# Mutating a minibinder against FtrA

The target was the transcriptional activator FtrA from Listeria fleischmannii.

Target sequence: MAKLNRFEPIIATPNRPGYIEFAPAASLEDSVRCFWMSKEDKNFPGNNWVIPDLCADIIFRIDRQTGRILEQFFVAPSDQLFLGKENPDGEFTFGMRFFMWEVSRFVRPGFRMAVNGVYDAEEAFEGFAELSRTKLAEATNVMEIKAILEQFFIQKEKLVRHDAFLNGIDFLLAEQNRNQDVVTHTAVSRRQLERLFKTNMGVTPKQAANLIRFQKVWRDIYFGKASSLADLAAKHAFVDQAHLTHQFKRYAGVTPFEMQQKFAKDVAFLQSKF

Starting binder: SEDEAEFIEQTMRLGFSREQAEEILEISSNREEILELVEEYRENPDDEEIYDEIFDLQMEAVNEYVNQ

Computed backbone of the complex, before any changes:
């Protein structure tokens, strides 16, 4: 199974109404987190929150009446919470979500994404301009768009990535390696490893580790697996509760307490009892 | 029924096969509400709010289908 021992990031409100995830083709499972479809539900708390999720997305605005693509762009991973804009009436969004540590396999040679960056998809992916002008321009539904994207990325020539980057990311994703310096498990200097991480993901190894930890804390709070902030801080190797709170607010823009207050009445959140 | 057929056709427009669209409706926890809204929309075909509500319930039905 492609997700054995793999960290799987989540969106802010994975159980909210108006959000659907679709599995990618089996040959893409290691690189593509999911395809997704979203229509904002204004009645749910946090429905428009976009948290750092260690993913890069190709995003499409879709006309509901015709099923046609109105706009498309590529979004690099974020390191801060954003408030998503409302979909105009009669529109929804559809996306292809890559793991940030895998998307560099598919990008145009020399393309460098920056955290929080937004790009034209053809800037990031060679051949995408032609795909957009031909097959995507004629697509009239999301399942057709999904199939077109899958065929394109399955057939795309993949970039070879440095072994030290691959070993470093594998080390960071393994749960048993928390509190260990990733450099000790690579055959390169700290400076070179930082360069490789920046080239592939737009972040340093330390930044990646912190984003991974943030995601795990978010998941624990959202699914009600935290008995106290002190226990949560200990579980995730923060120095103390204050350290957890400061780090969490850096990425989420709110404290863990404020997050819990926000979602206390979320029906989807309450129904996600473990 | 005519209401079921209309919803199934709308679901096929998202790209699902007829068999998939039939199952999406059959398993939906909102099946009765969907059919009531489809009937109401037929009586009020210019009402964008009813149309949007049907879409919301369609998305929930699709979500239930892909997560089963």
């Amino acid at each position: 199974m492609a997700k054995l021992n793999r960290f799987e990031p989540i969106i802010a409100t994975p159980n909210r109404p108006g959000y659907i995830e679709f599995a990618p083709a089996a040959s893409l499972e290691d690189s593509v987190r999911c395809f997704w479809m979203s229509k904002e539900d204004k009645n749910f708390p946090g429905n428009n929150w976009v948290i750092p999720d260690l993913c890069a997305d190709i995003i499409f605005r879709i006309d509901r009446q015709t099923g046609r693509i109105l706009e498309q762009f590529f979004v690099a991973p974020s390191d801060q919470l954003f408030l998503g804009k409302e979909n105009p009436d009669g529109e929804f969004t559809f996306g292809m979500r890559f793991f940030m540590w895998e998307v560099s396999r598919f990008v145009r040679p020399g393309f460098r994404m920056a955290v929080n960056g937004v790009y034209d998809a053809e800037e990031a992916f060679e051949g995408f301009a032609e795909l957009s002008r031909t097959k995507l321009a004629e697509a009239t539904n999301v399942m057709e768009i999904k199939a077109i994207l899958e065929q394109f990325f399955i057939q795309k020539e993949k970039l070879v990535r440095h072994d030290a980057f691959l070993n470093g990311i594998d080390f960071l994703l393994a749960e048993q390696n928390r509190n260990q310096d990733v450099v000790t498990h690579t055959a390169v200097s700290r400076r070179q490893l930082e360069r490789l991480f920046k080239t592939n993901m737009g972040v340093t190894p330390k930044q990646a580790a912190n984003l991974i930890r943030f995601q795990k804390v978010w998941r624990d709070i959202y699914f009600g697996k935290a008995s106290s902030l002190a226990d949560l801080a200990a579980k995730h190797a923060f120095v103390d509760q204050a350290h957890l709170t400061h780090q969490f607010k850096r990425y989420a823009g709110v404290t863990p307490f404020e997050m819990q207050q926000k979602f206390a009445k979320d029906v989807a959140f309450l129904q996600s009892k473990f | 029924s005519e209401d079921e057929a209309e919803f199934i056709e709308q679901t096929m427009r998202l790209g699902f096969s007829r068999e998939q669209a039939e199952e999406i409706l059959e398993i939906s926890s909102n099946r009765e509400e969907i059919l009531e809204l489809v009937e109401e929309y037929r009586e009020n075909p210019d009402d964008e709010e009813i149309y949007d509500e049907i879409f919301d319930l369609q998305m929930e039905a699709v979500n239930e289908y892909v997560n089963q």

Every structure and effect described here was computed, and none has been confirmed by experiment.

## p.Arg13Gln

Arg13, in the binder's first helix, only grazed the target's Thr140 and Asn141. Replacing it with glutamine was predicted to improve binding, and this mutant became the parent sequence, the basis for further mutations. Gln13 grazed the same residues, so the contacts did not explain the gain.

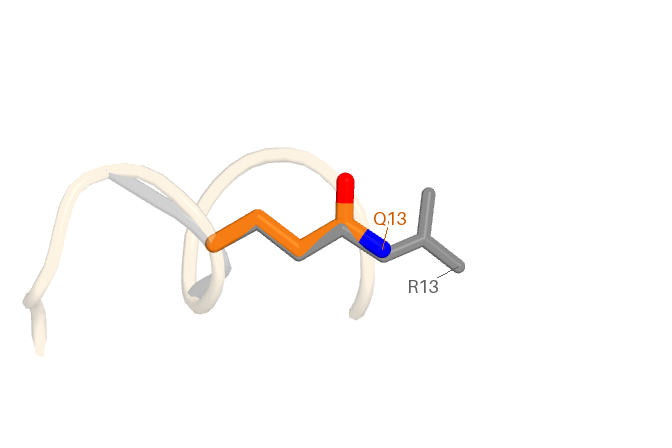
The p.Arg13Gln site, with no target residue near enough to draw; close-ups show old side chains in gray, new ones in orange and target residues in blue. The close-ups each come from a single predicted structure, whose polar contacts are dashed; the description keeps to bonds found in a majority of the models.

## p.Leu14Glu/p.Phe16Tyr/p.Tyr51Gln/p.Asn63His

The binder's Leu14 rested on target Met37 and formed backbone hydrogen bonds with Val142 and Met143. Binder residues Phe16, Tyr51 and Asn63 lay against the target's Met143, Arg64 and Gln65, and Ile20, respectively. The modelled interface deteriorated sharply. No reliable binding arrangement emerged; placing a charge on Leu14's hydrophobic patch may have contributed, but no single mutation could be blamed.

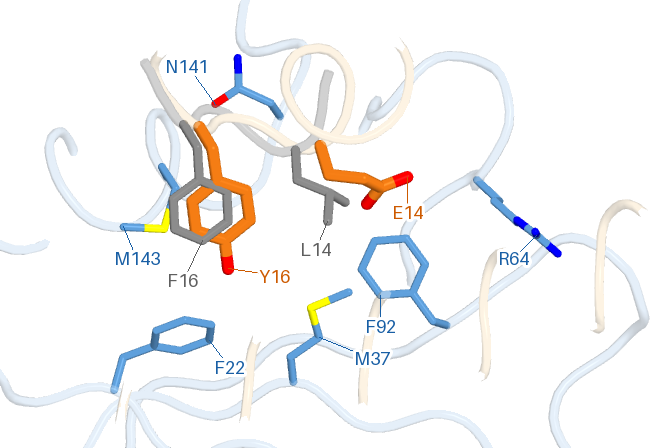
Mutations p.Leu14Glu/p.Phe16Tyr, overlaid on the parent's pose, with target Phe22, Met37, Arg64, Phe92, Asn141 and Met143.

## p.Asn63Lys

Asn63, in the binder's fourth helix, leaned on target Ile20. The lysine mutant was a better predicted binder and became the parent sequence. Lys63 packed against the target's Tyr19 and Ile20 and hydrogen-bonded to the backbone of Arg16 and Tyr19, while binder Glu60 gained contacts with target Pro17 and Gly18. Lysine's length probably let it reach backbone oxygens that asparagine could not.

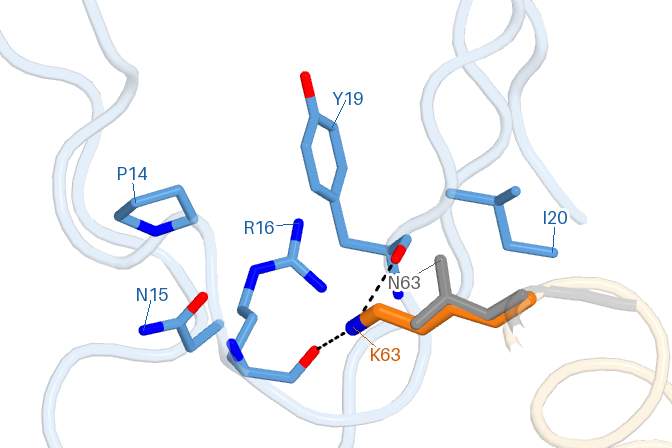
Mutation p.Asn63Lys beside target Pro14, Asn15, Arg16, Tyr19 and Ile20.

## p.Val66Phe

Val66, near the end of the same helix, touched target Phe22. Phenylalanine here was predicted to impair binding severely. It still met Phe22, but binder Val62 lost that contact and Lys63 left target Ile20, suggesting that the bulky ring displaced its neighbors.

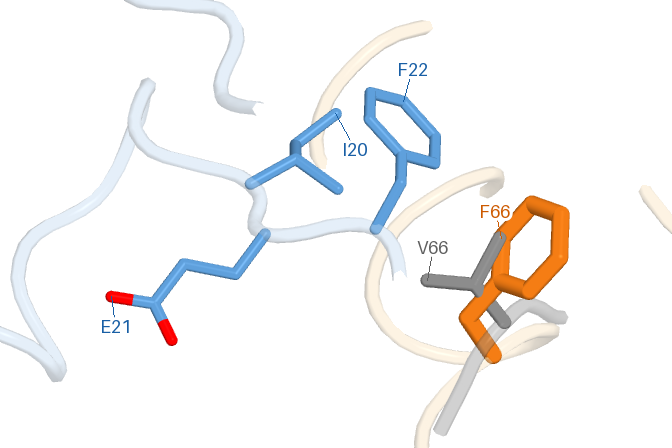
Mutation p.Val66Phe with target Ile20, Glu21 and Phe22.

## p.Gln20Glu/p.Asn30Lys/p.Glu60Val/p.Val62Ile

The binder's Gln20 and Asn30 had no lasting target contact. Its Glu60 lay on target Pro17 and bonded to the Gly18 backbone, and its Val62 covered target Ile20 and Phe22. With these mutations the modelled interface improved, giving a new parent sequence.

Glu20 and Lys30 stayed clear of the target, Val60 merely brushed Pro17, and Ile62 kept only Ile20. Elsewhere, binder Leu14 reached target Phe92, Phe16 reached Phe22, and Lys63 bonded to the Pro14 backbone. Leu14's bond to target Met143 and a salt bridge from binder Asp52 to target Arg64 disappeared. The binder may have settled more snugly, though no individual mutation could be credited.

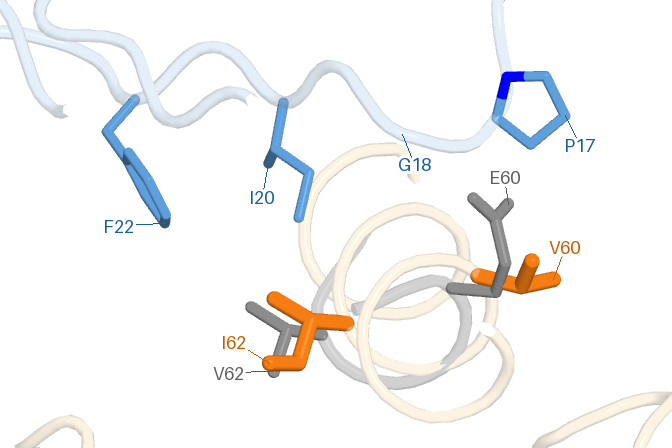
Mutations p.Glu60Val/p.Val62Ile near target Pro17, Gly18, Ile20 and Phe22.

## p.Phe55Asn/p.Ile62Val/p.Lys63Tyr/p.Val66Glu

In the fourth helix, Phe55 nestled among the target's Met37, Lys39, Arg64 and Phe92. Binder Ile62, Lys63 and Val66 all met target Ile20, with Lys63 also bonding to the nearby backbone and Val66 touching Phe22. This mutant was a far poorer predicted binder. Its placement was uncertain, perhaps because polar side chains had replaced hydrophobic ones at both 55 and 66, although the mutations' effects could not be separated.

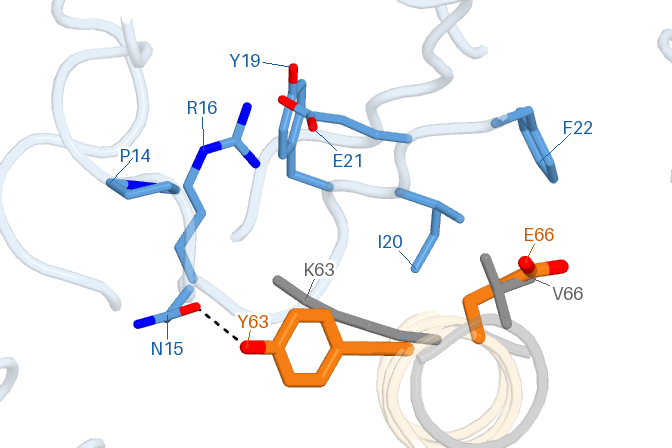
Mutations p.Lys63Tyr/p.Val66Glu with target Pro14, Asn15, Arg16, Tyr19, Ile20 and Phe22.

## p.Lys63Arg

The binder's Lys63 bonded to the backbone of target Pro14, Arg16 and Tyr19 and packed on Tyr19 and Ile20. Arginine left predicted binding essentially unchanged, and lysine was retained. Arg63 bonded to Pro14 and Tyr19 and lay against Asn15, Pro17 and Ile20, so either long, positively charged donor seemed to suit this loop.

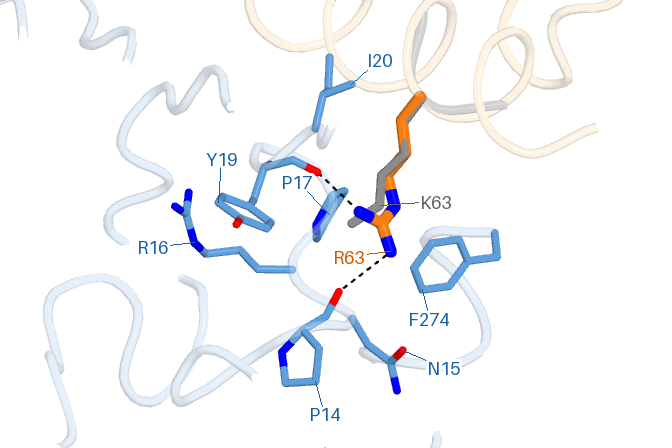
Mutation p.Lys63Arg among target Pro14, Asn15, Arg16, Pro17, Tyr19 and Ile20.

## p.Lys63Leu

Here the same lysine, with its backbone bonds and packing, was exchanged for leucine. The modelled interface deteriorated. Leu63 touched only target Ile20, much as the original asparagine had. Its side chain cannot donate hydrogen bonds, which likely accounted for the loss.

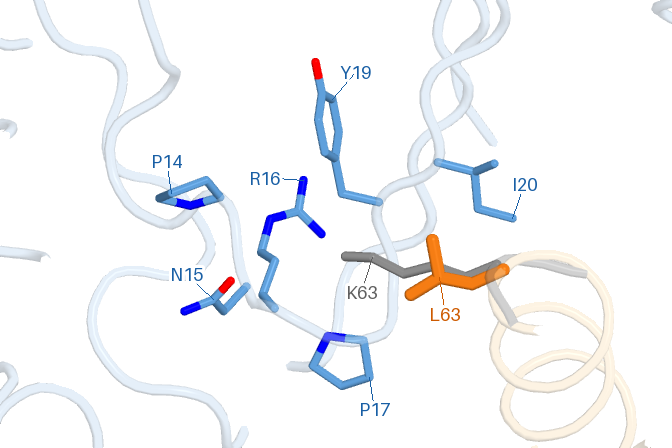
Mutation p.Lys63Leu facing target Pro14, Asn15, Arg16, Pro17, Tyr19 and Ile20.

## p.Phe55Ile

The ring of binder Phe55 spanned target Met37, Lys39, Arg64 and Phe92. Isoleucine was predicted to impair binding. Ile55 kept Lys39 and Arg64 but missed Met37 and Phe92, apparently too short to fill the site. Binder Tyr51 also lost target Gln65, and binder Glu48 came near the like-charged target Asp89.

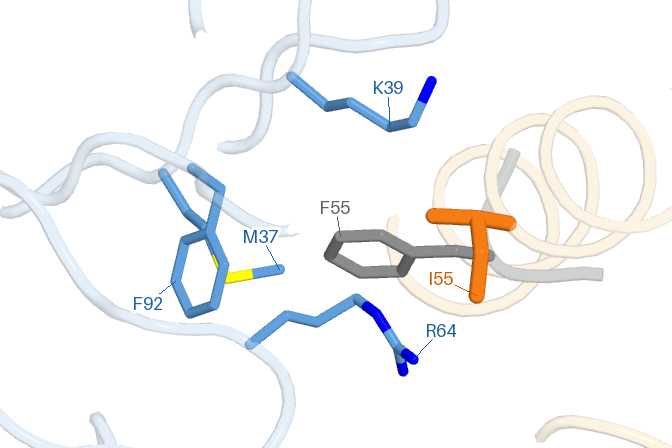
Mutation p.Phe55Ile with target Met37, Lys39, Arg64 and Phe92.

## p.Met59Gly

Met59, central in the fourth helix, stretched across the target's Gly18, Ile20, Met37, Ser38 and Lys39. The glycine mutant was a much poorer predicted binder. Gly59 scarcely reached target Pro17 and Ile20, while binder Phe16 lost Phe22 and Val66 lost Ile20. Removing the side chain probably left a cavity, and glycine may also have loosened the helix.

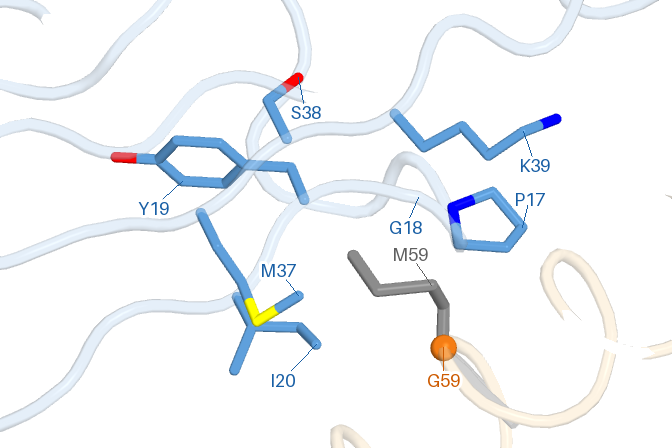
Mutation p.Met59Gly opposite target residues Pro17 to Ile20 and Met37 to Lys39.

## p.Asp56Asn/p.Met59Leu/p.Val60Glu/p.Val66Ile

Binder Asp56 formed a salt bridge with target Lys39, beside Met59's broad contact patch. Binder Val60 skimmed target Pro17, and Val66 rested on Ile20 and Phe22. Together, the mutations were predicted to impair binding greatly.

Neutral Asn56 lost the bridge, Leu59 missed Gly18 and Ser38, Glu60 made no stable contact, and Ile66 kept only Phe22. Binder Phe16 and Phe55 also slipped off target Phe22 and Met37, respectively. These mostly conservative substitutions may have added up to a poor fit.

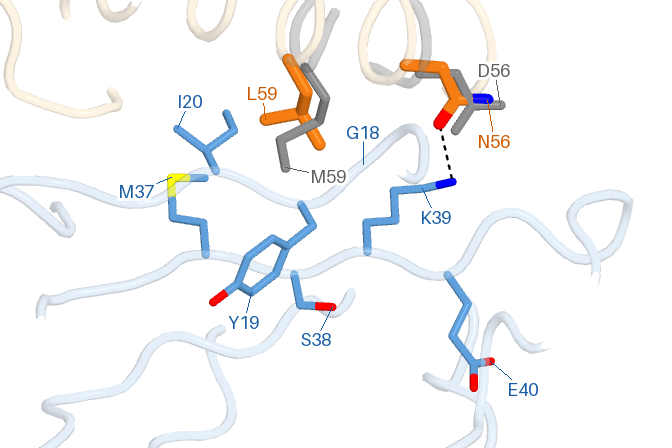
Mutations p.Asp56Asn/p.Met59Leu near target residues Gly18 to Ile20 and Met37 to Glu40.

## p.Phe55Asp

Binder Phe55 touched both the hydrophobic Met37 and Phe92 and the basic Lys39 and Arg64 of the target. With aspartate in its place, the modelled interface deteriorated markedly. Asp55 touched Lys39 and formed a salt bridge with Arg64, but the hydrophobic contacts vanished, as did binder Asp52's bridge to Lys39. As with isoleucine, losing Met37 and Phe92 seemed costly, and a new charge pair did not compensate.

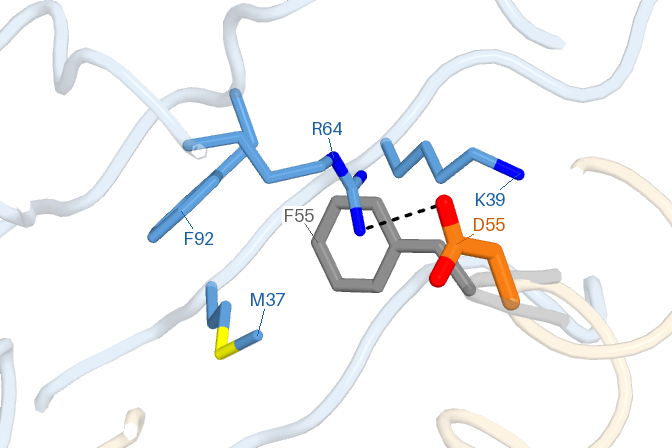
Mutation p.Phe55Asp amid target Met37, Lys39, Arg64 and Phe92.

## p.Gly15Ala

Gly15, in the loop after the binder's first helix, lightly touched target Asn141 and Met143. Alanine made a poorer predicted binder. Ala15 packed on Met143, but binder Phe16 lost Met143 and Phe22, and Phe55 lost Met37. The added methyl group may have crowded the site or disfavored a turn that glycine adopts easily.

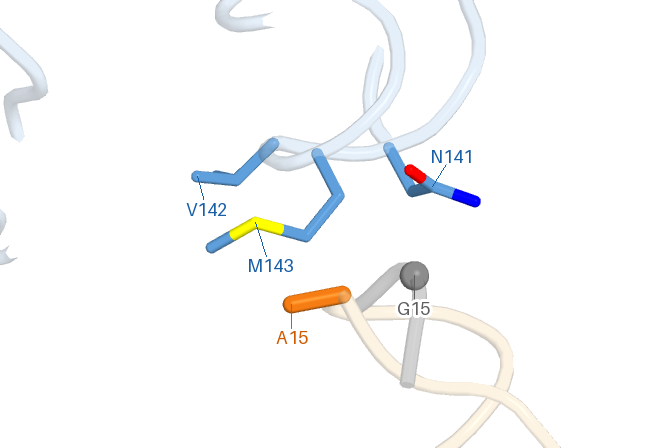
Mutation p.Gly15Ala beside target Asn141, Val142 and Met143.

## p.Gln10Ser

Gln10, in the first helix, made glancing contact with target Arg64. The modelled interface was about as good with serine, which was not carried forward. Ser10 hydrogen-bonded to Arg64 through both backbone and side chain, but such bonds may do little more than replace those to water.

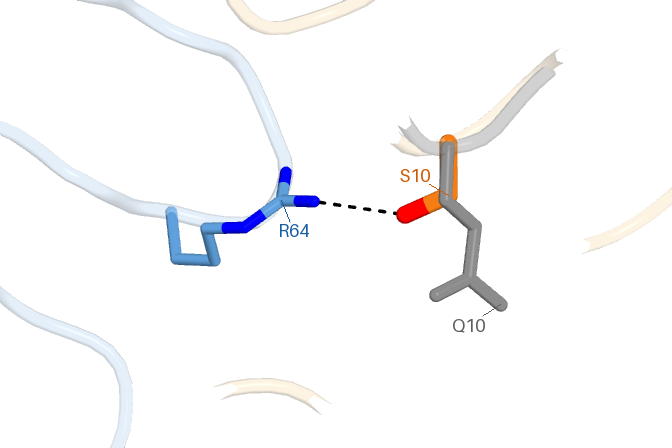
Mutation p.Gln10Ser with target Arg64.

## p.Asp52Glu

Asp52, in the fourth helix, formed a salt bridge with target Lys39. Predicted binding held roughly level with glutamate, so aspartate stayed. Glu52 preserved the bridge and bonded to the target's Gly90 backbone, but it also pressed against Asp89, whose like charge may have offset any gain.

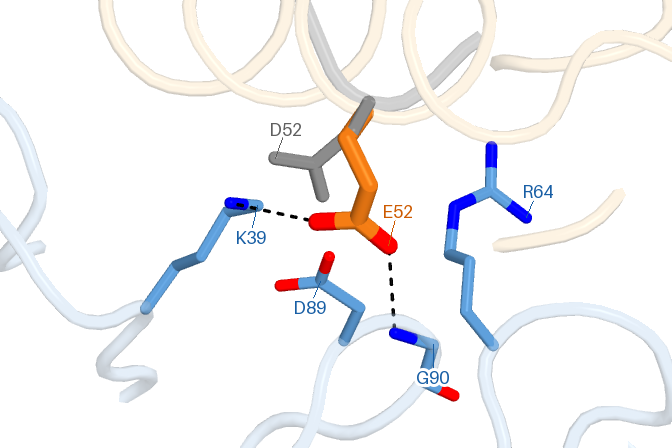
Mutation p.Asp52Glu near target Lys39, Arg64, Asp89 and Gly90.

## The final design and what the predictions favored

The best design carried p.Arg13Gln/p.Gln20Glu/p.Asn30Lys/p.Glu60Val/p.Val62Ile/p.Asn63Lys. It was a far better predicted binder than the start, with a confidently modelled interface.

Final binder: SEDEAEFIEQTMQLGFSREEAEEILEISSKREEILELVEEYRENPDDEEIYDEIFDLQMVAIKEYVNQ

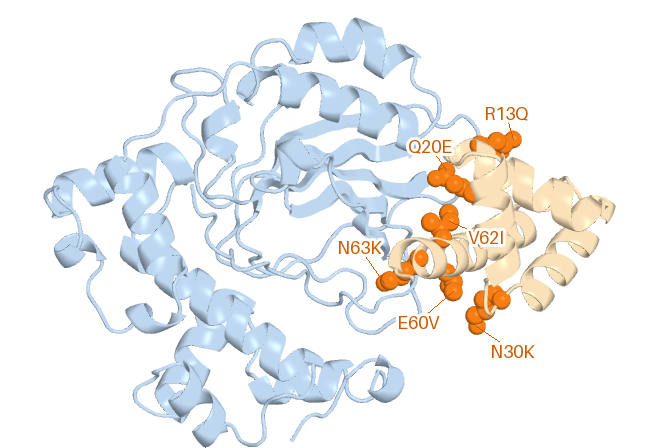
The final complex, with the target in pale blue, the binder in pale orange and side chains that differ from the start as orange spheres.

The predictions favored a fourth helix carrying an aromatic ring at 55, reaching target Met37 and Phe92, and a long hydrophobic methionine at 59, between target Ile20 and Met37. Position 63 did best with lysine or arginine bonding to the target backbone between Pro14 and Tyr19. Compact valine suited position 66, beside target Phe22, and glycine suited position 15.

The favored design also kept acidic residues at 52 and 56 against target Lys39, with further packing from binder Leu14, Phe16, Tyr51 and Ile62, although these features were never removed one at a time. The changes to avoid, according to the models, were shrinking the side chain at 55 or 59, putting charge at 55, giving up the hydrogen bonds at 63, and adding bulk at 15 or 66.